The target is cytochrome c3 (26 kDa) from Desulfomicrobium norvegicum.

Target sequence: ETFEIPESVTMSPKQFEGYTPKKGDVTFNHASHMDIACQQCHHTVPDTYTIESCMTEGCHDNIKERTEISSVYRTFHTTKDSEKSCVGCHRELKRQGPSDAPLACNSCHVQ

Starting minibinder sequence: QNLMFFKEIYNKLEEARRLLRSGKEKEAEKILGEASRELIRAFGNSESAYARFLARDMGLFMKQSDDAEEILDRTEFYYELLVRVAAAQ

Here is the predicted structure of the unmutated complex.
């Protein structure tokens, strides 16, 4: 069965009932990340054989805490070397040399 | 060599950290802005292309960021890299 990879995915905590986000949605572009193995981001694939959203209920669905492993915030912003995130990887690219990978809040979050 | 310059920036970063722990985000952002502008001024015309890149990138980051914890994290990130660039010269 064919598996389609969307070119662009909107990530929004609006899916959590009753929550009013402080920042806008983030648009993720798969095309600019095609050189990265899928399981580097989709870390449950070896176990589940499925692709799921990071914010799937029961996974990273905690919008109240920044420091918990279940945290939506931590999932995308952690700078721990042992964890993968947008911010962590983009920081490492800039540490290695000039890079266009964004780090500013509003370079990722829609205004 | 400009040890006093970097020491002064380090002290601003530590003060910003203390302010954030106390919930004083506006005050922390003010100090972080001062530290960032001083770093940008010092390295914006550096003979090191990497230092010039870091200074410009920091400037873009500061203009597009409004989360005090992220601003502290990034200012520390750029500070540490610029210290290393300066030490290598």
């Amino acid at each position: 069965e064919t598996f389609e990879i969307p070119e662009s995915v909107t990530m929004s905590p609006k899916q959590f009932e009753g929550y009013t986000p402080k920042k806008g949605d983030v648009t993720f572009n798969h095309a600019s990340h095609m050189d990265i193995a899928c399981q580097q981001c989709h870390h449950t694939v070896p176990d589940t054989y499925t692709i799921e959203s990071c914010m799937t209920e029961g996974c990273h669905d905690n919008i109240k805490e920044r420091t918990e492993i279940s945290s939506v915030y931590r999932t995308f912003h952690t700078t721990k070397d042992s964890e993968k995130s947008c911010v962590g990887c983009h920081r490492e690219l800039k540490r290695q040399g000039p890079s266009d990978a964004p780090l500013a809040c509003n370079s990722c979050h829609v205004q | 060599q400009n040890l006093m310059f970097f020491k002064e920036i380090y002290n601003k970063l530590e003060e910003a950290r203390r302010l954030l722990r106390s919930g004083k985000e506006k005050e922390a952002e003010k100090i972080l802005g001062e530290a960032s502008r001083e770093l940008i001024r010092a390295f914006g015309n550096s003979e090191s292309a990497y230092a010039r890149f870091l200074a410009r990138d920091m400037g873009l980051f500061m203009k597009q960021s409004d989360d005090a914890e992220e601003i502290l994290d990034r200012t520390e990130f750029y500070y540490e890299l610029l210290v290393r660039v300066a030490a290598a010269q």

Every structure and outcome here comes from computational prediction, with nothing measured at the bench.

## Variant 1: Helix 3 and the following loop

Q: Is there any predicted binding penalty from giving the binder leucine in place of Phe53, phenylalanine in place of Leu60, asparagine in place of Ser65 and tyrosine in place of Asp67?

A: Yes, a penalty, so the starting design remains the incumbent, or best so far. Originally, Phe53 rests against target Pro98, Leu60 grazes target Ala104, Ser65 hydrogen-bonds to target Cys105 and Asp67 forms a salt bridge with target Arg66. Tyrosine cannot supply that charge, but the variant has no reliable placement, leaving the cause uncertain.

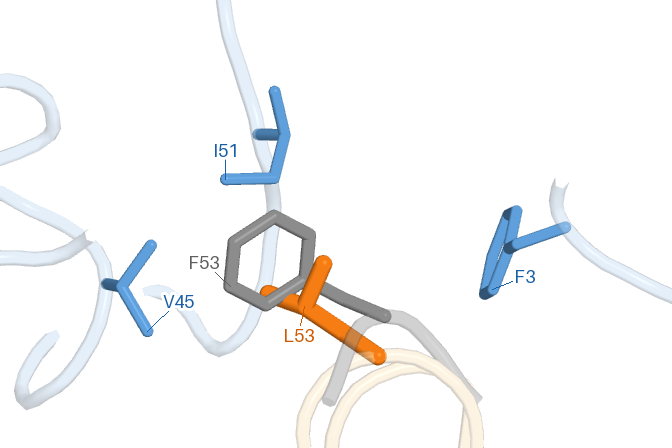
Leucine (orange) in place of Phe53 (gray), with the old binder overlaid on the new pose and target Phe3, Val45 and Ile51 in blue. Each close-up shows one of several predicted models, with close polar atoms joined by dashes; the text counts only contacts that most of the models share.

## Variant 2: Positions 22, 35 and 53

Q: Do glutamate in place of Ser22, valine in place of Ala35 and glutamate in place of Phe53 damage binding?

A: They don't; predicted binding improves greatly, and all three pass into the new incumbent. Glu53 keeps the contact with target Pro98, adding a salt bridge to target Lys94 and a hydrogen bond to the target's Ser99 backbone. Binder Phe61 also moves from target Leu103 and Ala104 to Cys105. Positions 22 and 35 make no lasting contact, so Glu53 is the likeliest contributor, though it is not tested alone.

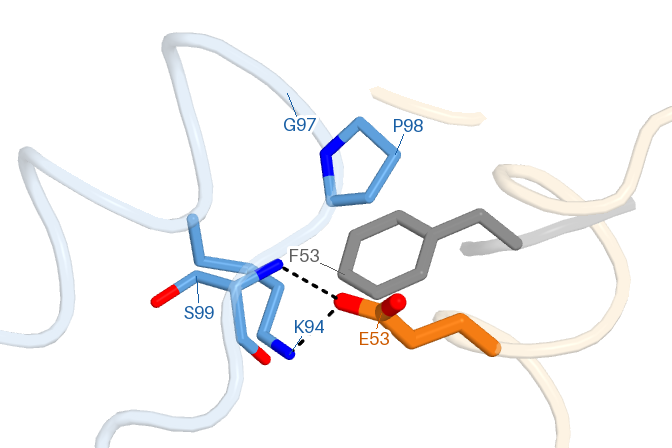
Glutamate in place of Phe53, beside target Lys94, Pro98 and Ser99.

## Variant 3: Positions 65, 77 and 81

Q: Is binding worse or better with tyrosine in place of Ser65, glutamine in place of Phe77 and asparagine in place of Leu81?

A: Far worse, by prediction. In the incumbent, Ser65 hardly reaches the target, but Phe77 lies against target Arg91, Lys94 and Arg95, and Leu81 against that same Arg95. Those charged side chains have long hydrocarbon stems, which small amides probably cover poorly. No dependable pose emerges to confirm this.

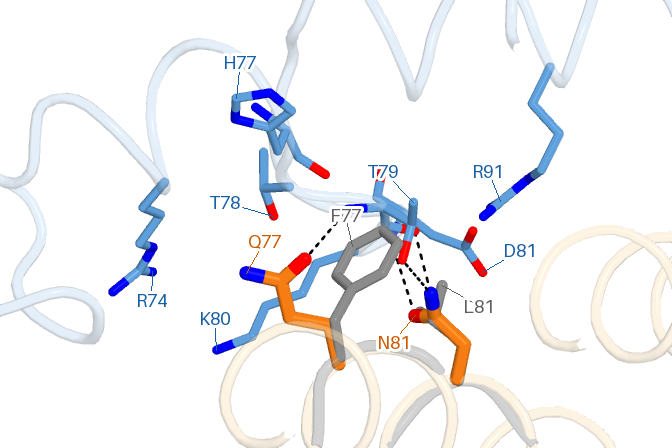
Glutamine in place of Phe77 and asparagine in place of Leu81, with the old binder overlaid on the new pose near target Thr79 and Arg91.

## Variant 4: A ring at position 74

Q: What is the expected effect of tyrosine in place of Arg74?

A: Essentially none, so the incumbent stays. Arg74 sits near the like charge of target Arg91 and hydrogen-bonds to the target's Leu103 backbone. Tyrosine removes the repulsion, keeps the bond and touches both residues. Meanwhile, binder Tyr50 loses its hydrogen bond to target Arg95, so gains and losses may cancel.

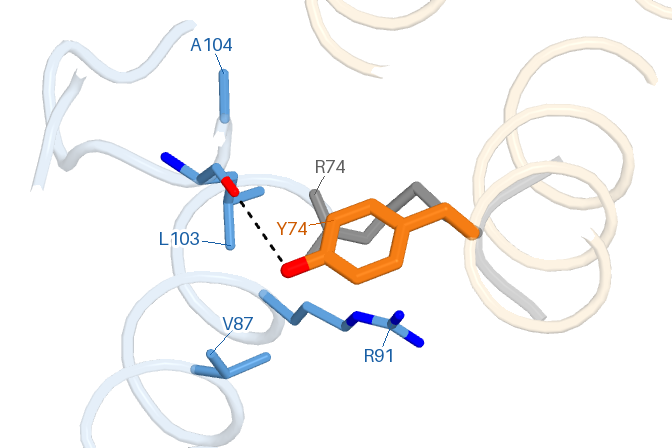
Tyrosine in place of Arg74, beside target Arg91 and Leu103.

## Variant 5: Charges along helix 3

Q: Are arginine in place of Tyr50, glutamate in place of Asp57 and glutamate in place of Gln64 together enhancing, neutral or detrimental?

A: Detrimental to predicted affinity. Glu57 and Glu64 preserve their predecessors' contacts, and Arg50 keeps the hydrogen bonds to the target backbone. However, binder positions 50 and 53 both let go of target Pro98, and Glu53 loses its bond to target Ser99. New salt bridges elsewhere apparently cannot compensate.

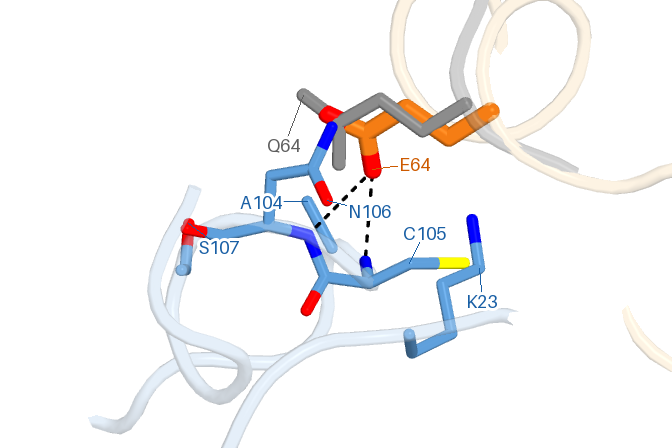
Glutamate in place of Gln64, beside target Lys23, Cys105 and Asn106.

## Variant 6: Positions 53, 65 and 70

Q: Any binding penalty from histidine in place of Glu53, threonine in place of Ser65 and tyrosine in place of Glu70?

A: Yes, a large predicted penalty. The incumbent's Glu53 pairs with target Lys94, and its Glu70 with target Arg66. Removing both acids plausibly undermines two separate anchors, although the new pose is too uncertain to interpret.

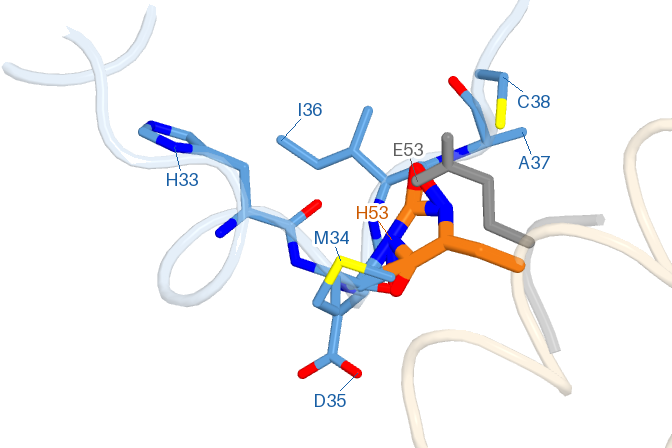
Histidine in place of Glu53, with the old binder overlaid on the new pose near target His33 to Cys38.

## Variant 7: Serine at position 74

Q: Does serine in place of Arg74 damage binding?

A: It doesn't; modelled binding improves, and this becomes the incumbent. Serine gives up arginine's contacts with target Leu103 and only brushes target Arg91. Relief of charge repulsion may help, but tyrosine also removes the charge and brings no gain, suggesting that small size matters too.

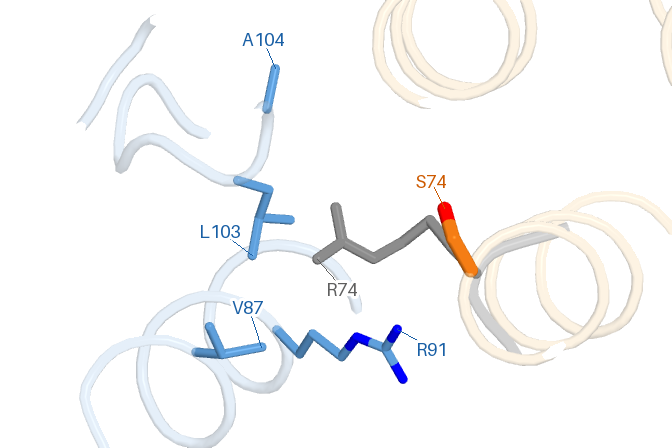
Serine in place of Arg74, beside target Arg91 and Leu103.

## Variant 8: Positions 50, 64 and 65

Q: Is binding worse or better with tryptophan in place of Tyr50, phenylalanine in place of Gln64 and leucine in place of Ser65?

A: The prediction is far worse. Tyr50 normally hydrogen-bonds to the target backbone at Lys94 and Arg95, and Gln64 does so at target Cys105 and Asn106. Phenylalanine has no polar group to take over that job. This may contribute, but the variant cannot be placed with confidence.

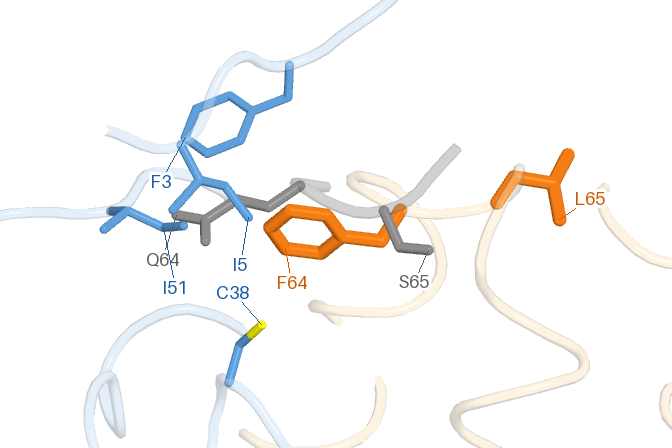
Phenylalanine in place of Gln64 and leucine in place of Ser65, with the old binder overlaid on the new pose near target Phe3, Ile5 and Ile51.

## Variant 9: Positions 53, 61 and 77

Q: What should we expect from glycine in place of Glu53, isoleucine in place of Phe61 and glutamate in place of Phe77?

A: Binding is expected to diminish sharply. The binder gives up an acid paired with target Lys94, a ring against target Cys105 and another against the target helix bearing Arg91. Glycine may also loosen the binder's own helix. Without a trustworthy pose or separate tests, the blame cannot be divided.

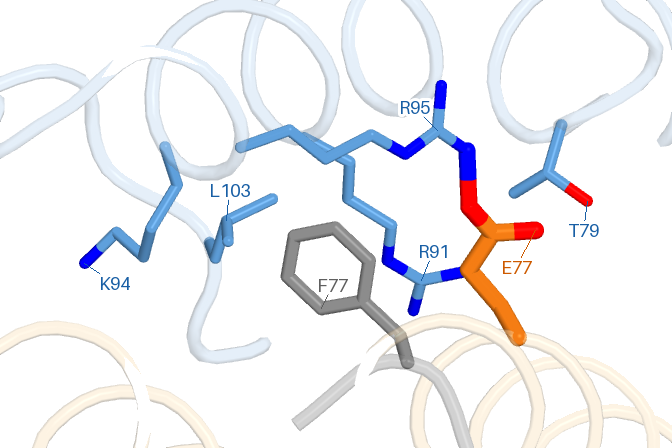
Glutamate in place of Phe77, with target Arg91, Lys94 and Arg95.

## Variant 10: Position 50 alone

Q: Is tryptophan in place of Tyr50, on its own, enhancing, neutral or detrimental?

A: Detrimental to computed affinity. Tryptophan still covers target Gly97 and Pro98, but tyrosine's hydrogen bonds to the target's Lys94 and Arg95 backbone disappear. This suggests that the hydroxyl supplies something a larger ring cannot.

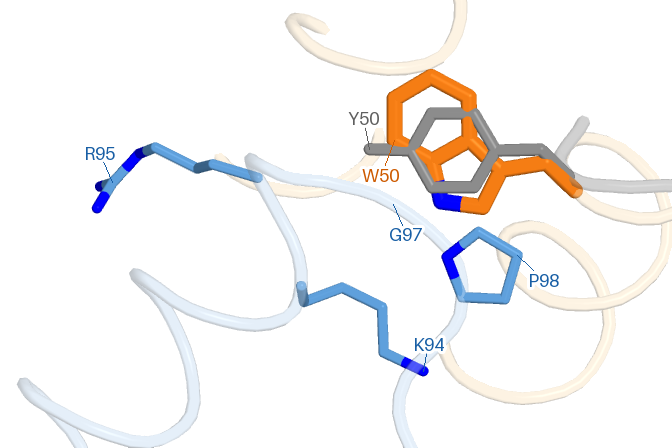
Tryptophan in place of Tyr50, beside target Lys94, Arg95, Gly97 and Pro98.

## Variant 11: Across helices 3 and 4

Q: Any binding penalty from glutamine in place of Glu53, phenylalanine in place of Met58, alanine in place of Ser74 and glutamate in place of Ala88?

A: None is predicted, and no bonus either, so the incumbent stays. Gln53 turns the salt bridge with target Lys94 into a hydrogen bond and keeps the contacts with target Pro98 and Ser99. Ala74, like serine, just skims target Arg91, while positions 58 and 88 stay off the interface. Hydrogen bonding may thus matter more than charge at position 53.

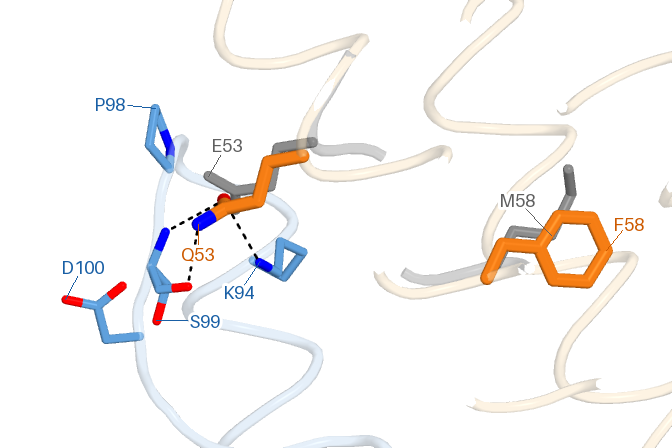
Glutamine in place of Glu53 and phenylalanine in place of Met58, with target Lys94, Pro98 and Ser99.

## Variant 12: Positions 49, 53, 70 and 71

Q: Do lysine in place of Ala49, methionine in place of Glu53, aspartate in place of Glu70 and lysine in place of Ile71 damage binding?

A: They do; predicted binding suffers. Met53 touches target Lys94 and Pro98 but makes none of glutamate's polar bonds. Asp70 keeps the bonds to target Arg66 and Tyr73, yet no longer nestles against the latter. Either loss could matter, and neither new lysine engages the target consistently.

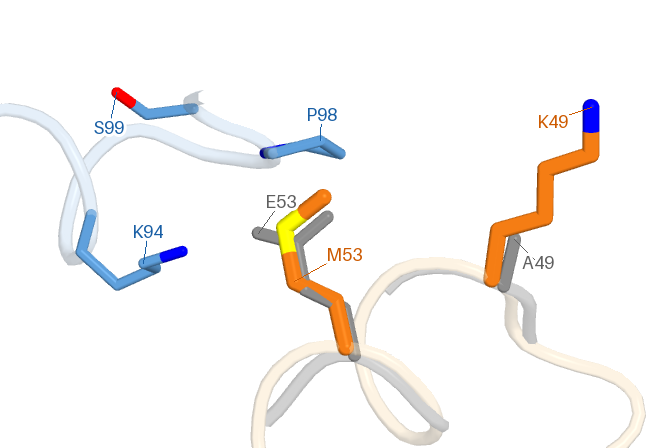
Methionine in place of Glu53 and lysine in place of Ala49, with target Lys94, Pro98 and Ser99.

## Variant 13: A loop tyrosine and two acids

Q: Is binding worse or better with tyrosine in place of Ser65, glutamate in place of Phe77 and aspartate in place of Leu81?

A: Predicted binding is far worse. Asp81 does form salt bridges with target Arg91 and Arg95, but the pose shifts. Glu77 lands by target Thr78 and Thr79, Tyr65 bonds through its backbone to target Lys22, and binder Tyr50 loses its hydrogen bonds. Charge pairing seems a poor replacement for hydrophobic packing on this patch.

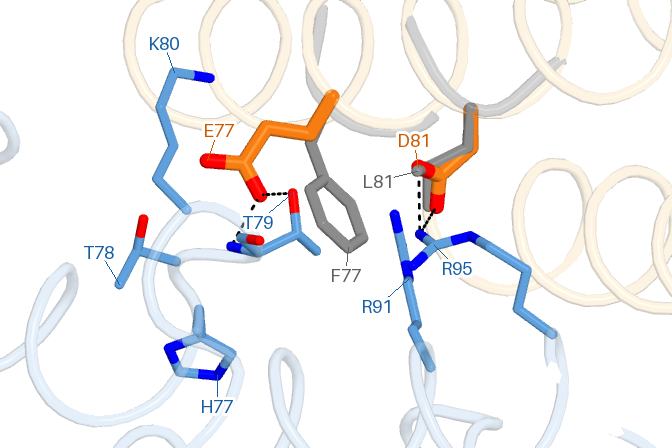
Glutamate in place of Phe77 and aspartate in place of Leu81, with the old binder overlaid on the new pose near target Thr79, Arg91 and Arg95.

## Variant 14: Positions 1, 30, 48 and 84

Q: What is the expected effect of leucine in place of Gln1, glutamate in place of Lys30, asparagine in place of Ser48 and glutamine in place of Arg84?

A: They are expected to enhance binding slightly, and all four join the incumbent. None of these positions holds a stable contact with the target before or after, so the contacts do not explain the gain.

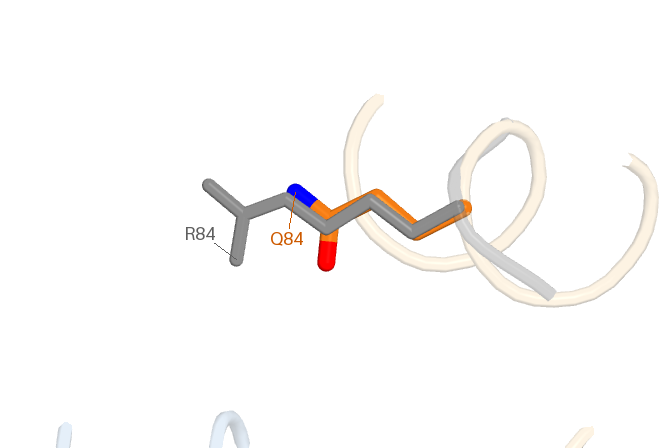
Glutamine in place of Arg84, with no target residue near enough to draw.

## Variant 15: Positions 50, 57 and 61

Q: Are glutamate in place of Tyr50, glutamine in place of Asp57 and asparagine in place of Phe61 enhancing, neutral or detrimental?

A: Strongly detrimental to modelled affinity. Position 50 loses its hold on the target, Gln57 forfeits the salt bridge to target Lys94, and Asn61 scarcely reaches target Cys105. The binder's unchanged Glu53 loses its contacts too, suggesting that these helix 3 residues support one another.

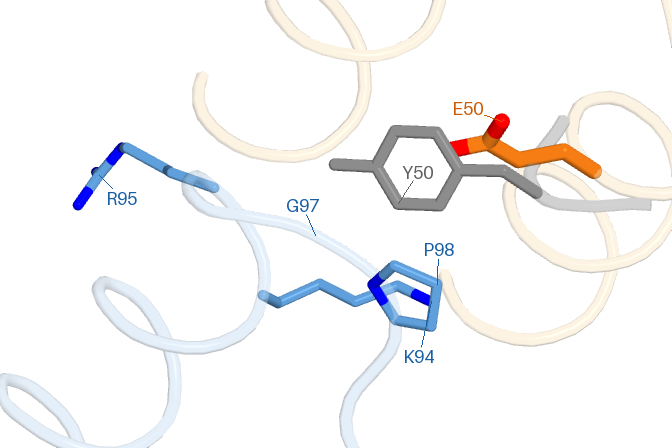
Glutamate in place of Tyr50, with target Lys94, Gly97 and Pro98.

## Variant 16: Positions 50, 73 and 77

Q: Any binding penalty from glutamine in place of Tyr50, histidine in place of Asp73 and tryptophan in place of Phe77?

A: Yes, a heavy one is predicted. Both binder rings that engage target Lys94 change, and the acid paired with target Arg91 goes. A poorer fit is plausible, but the prediction settles on no convincing arrangement.

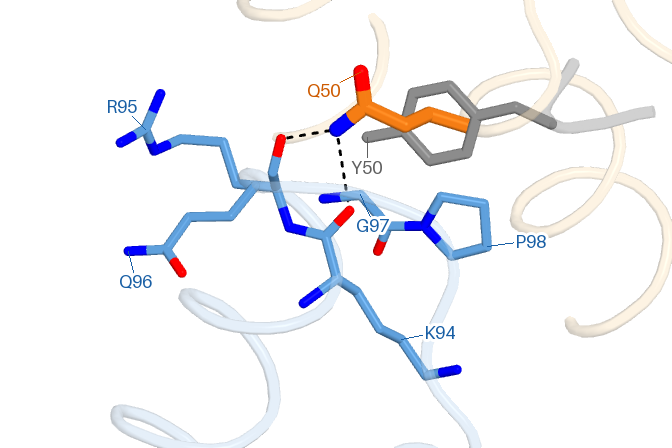
Glutamine in place of Tyr50, with target Lys94 to Pro98.

## Variant 17: An amide at position 54

Q: Does glutamine in place of Leu54 damage binding?

A: It does; computed binding suffers. Both side chains touch target Lys94, but with glutamine, binder Glu53 loses target Pro98 and Ser99, and binder Asp67 loses its salt bridge to target Arg66. Leucine may help seat the binder so that those contacts can form.

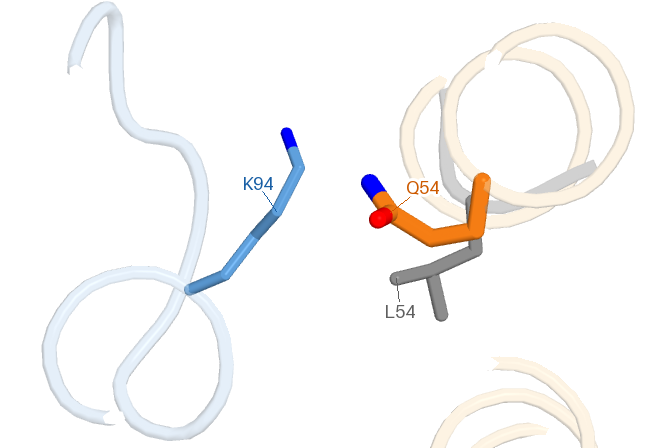
Glutamine in place of Leu54, beside target Lys94.

## Variant 18: A ring at position 73

Q: Is binding worse or better with tryptophan in place of Asp73?

A: Neither; predicted binding is about unchanged, and the incumbent stays. The salt bridge to target Arg91 gives way to a hydrogen bond from the binder's backbone, so that charge pair appears dispensable.

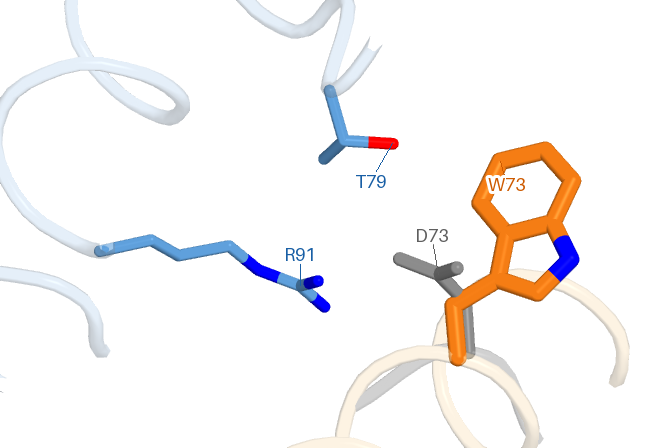
Tryptophan in place of Asp73, beside target Thr79 and Arg91.

## What this target wants

The best design is variant 14, which also carries the substitutions of variants 2 and 7. Its predicted binding is far better than the starting design's, with moderate confidence in the interface.

Final sequence: LNLMFFKEIYNKLEEARRLLREGKEKEAEEILGEVSRELIRAFGNSENAYARELARDMGLFMKQSDDAEEILDSTEFYYELLVQVAAAQ

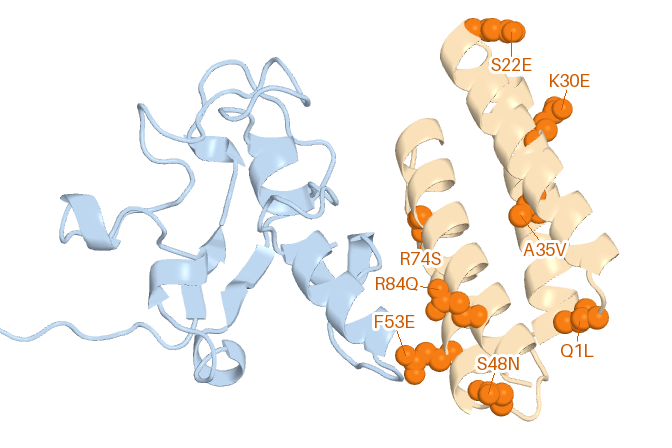
The final complex, with the target pale blue, the binder pale orange and side chains that differ from the start as orange spheres.

The predictions favor a binder whose helices 3 and 4 surround the target stretch from Arg91 to Ser99. Binder position 50 does best with tyrosine, which covers target Gly97 and Pro98 while hydrogen-bonding to the nearby backbone. Position 53 appears to suit glutamate or glutamine, both able to bond to target Lys94 and Ser99. Hydrophobic Leu54, Phe77 and Leu81 on the binder lie against the target's long basic residues, and position 74 favors something small and uncharged.

Further along, binder Leu60 and Phe61 cover target Ala104 and Cys105, and binder Gln64 hydrogen-bonds to the adjoining backbone. The binder's Asp57 pairs with target Lys94, and its Asp67 and Glu70 with target Arg66. These positions, like 53, 77 and 81, change only in combinations, so their individual importance is less certain.

The predictions argue against trading the binder's Tyr50 for tryptophan, putting polar residues at 54, 77 or 81, or removing the hydrogen-bonding groups at 53 and 64. Although this target surface is positively charged, they favor acids beside the hydrophobic contacts, with those contacts left intact.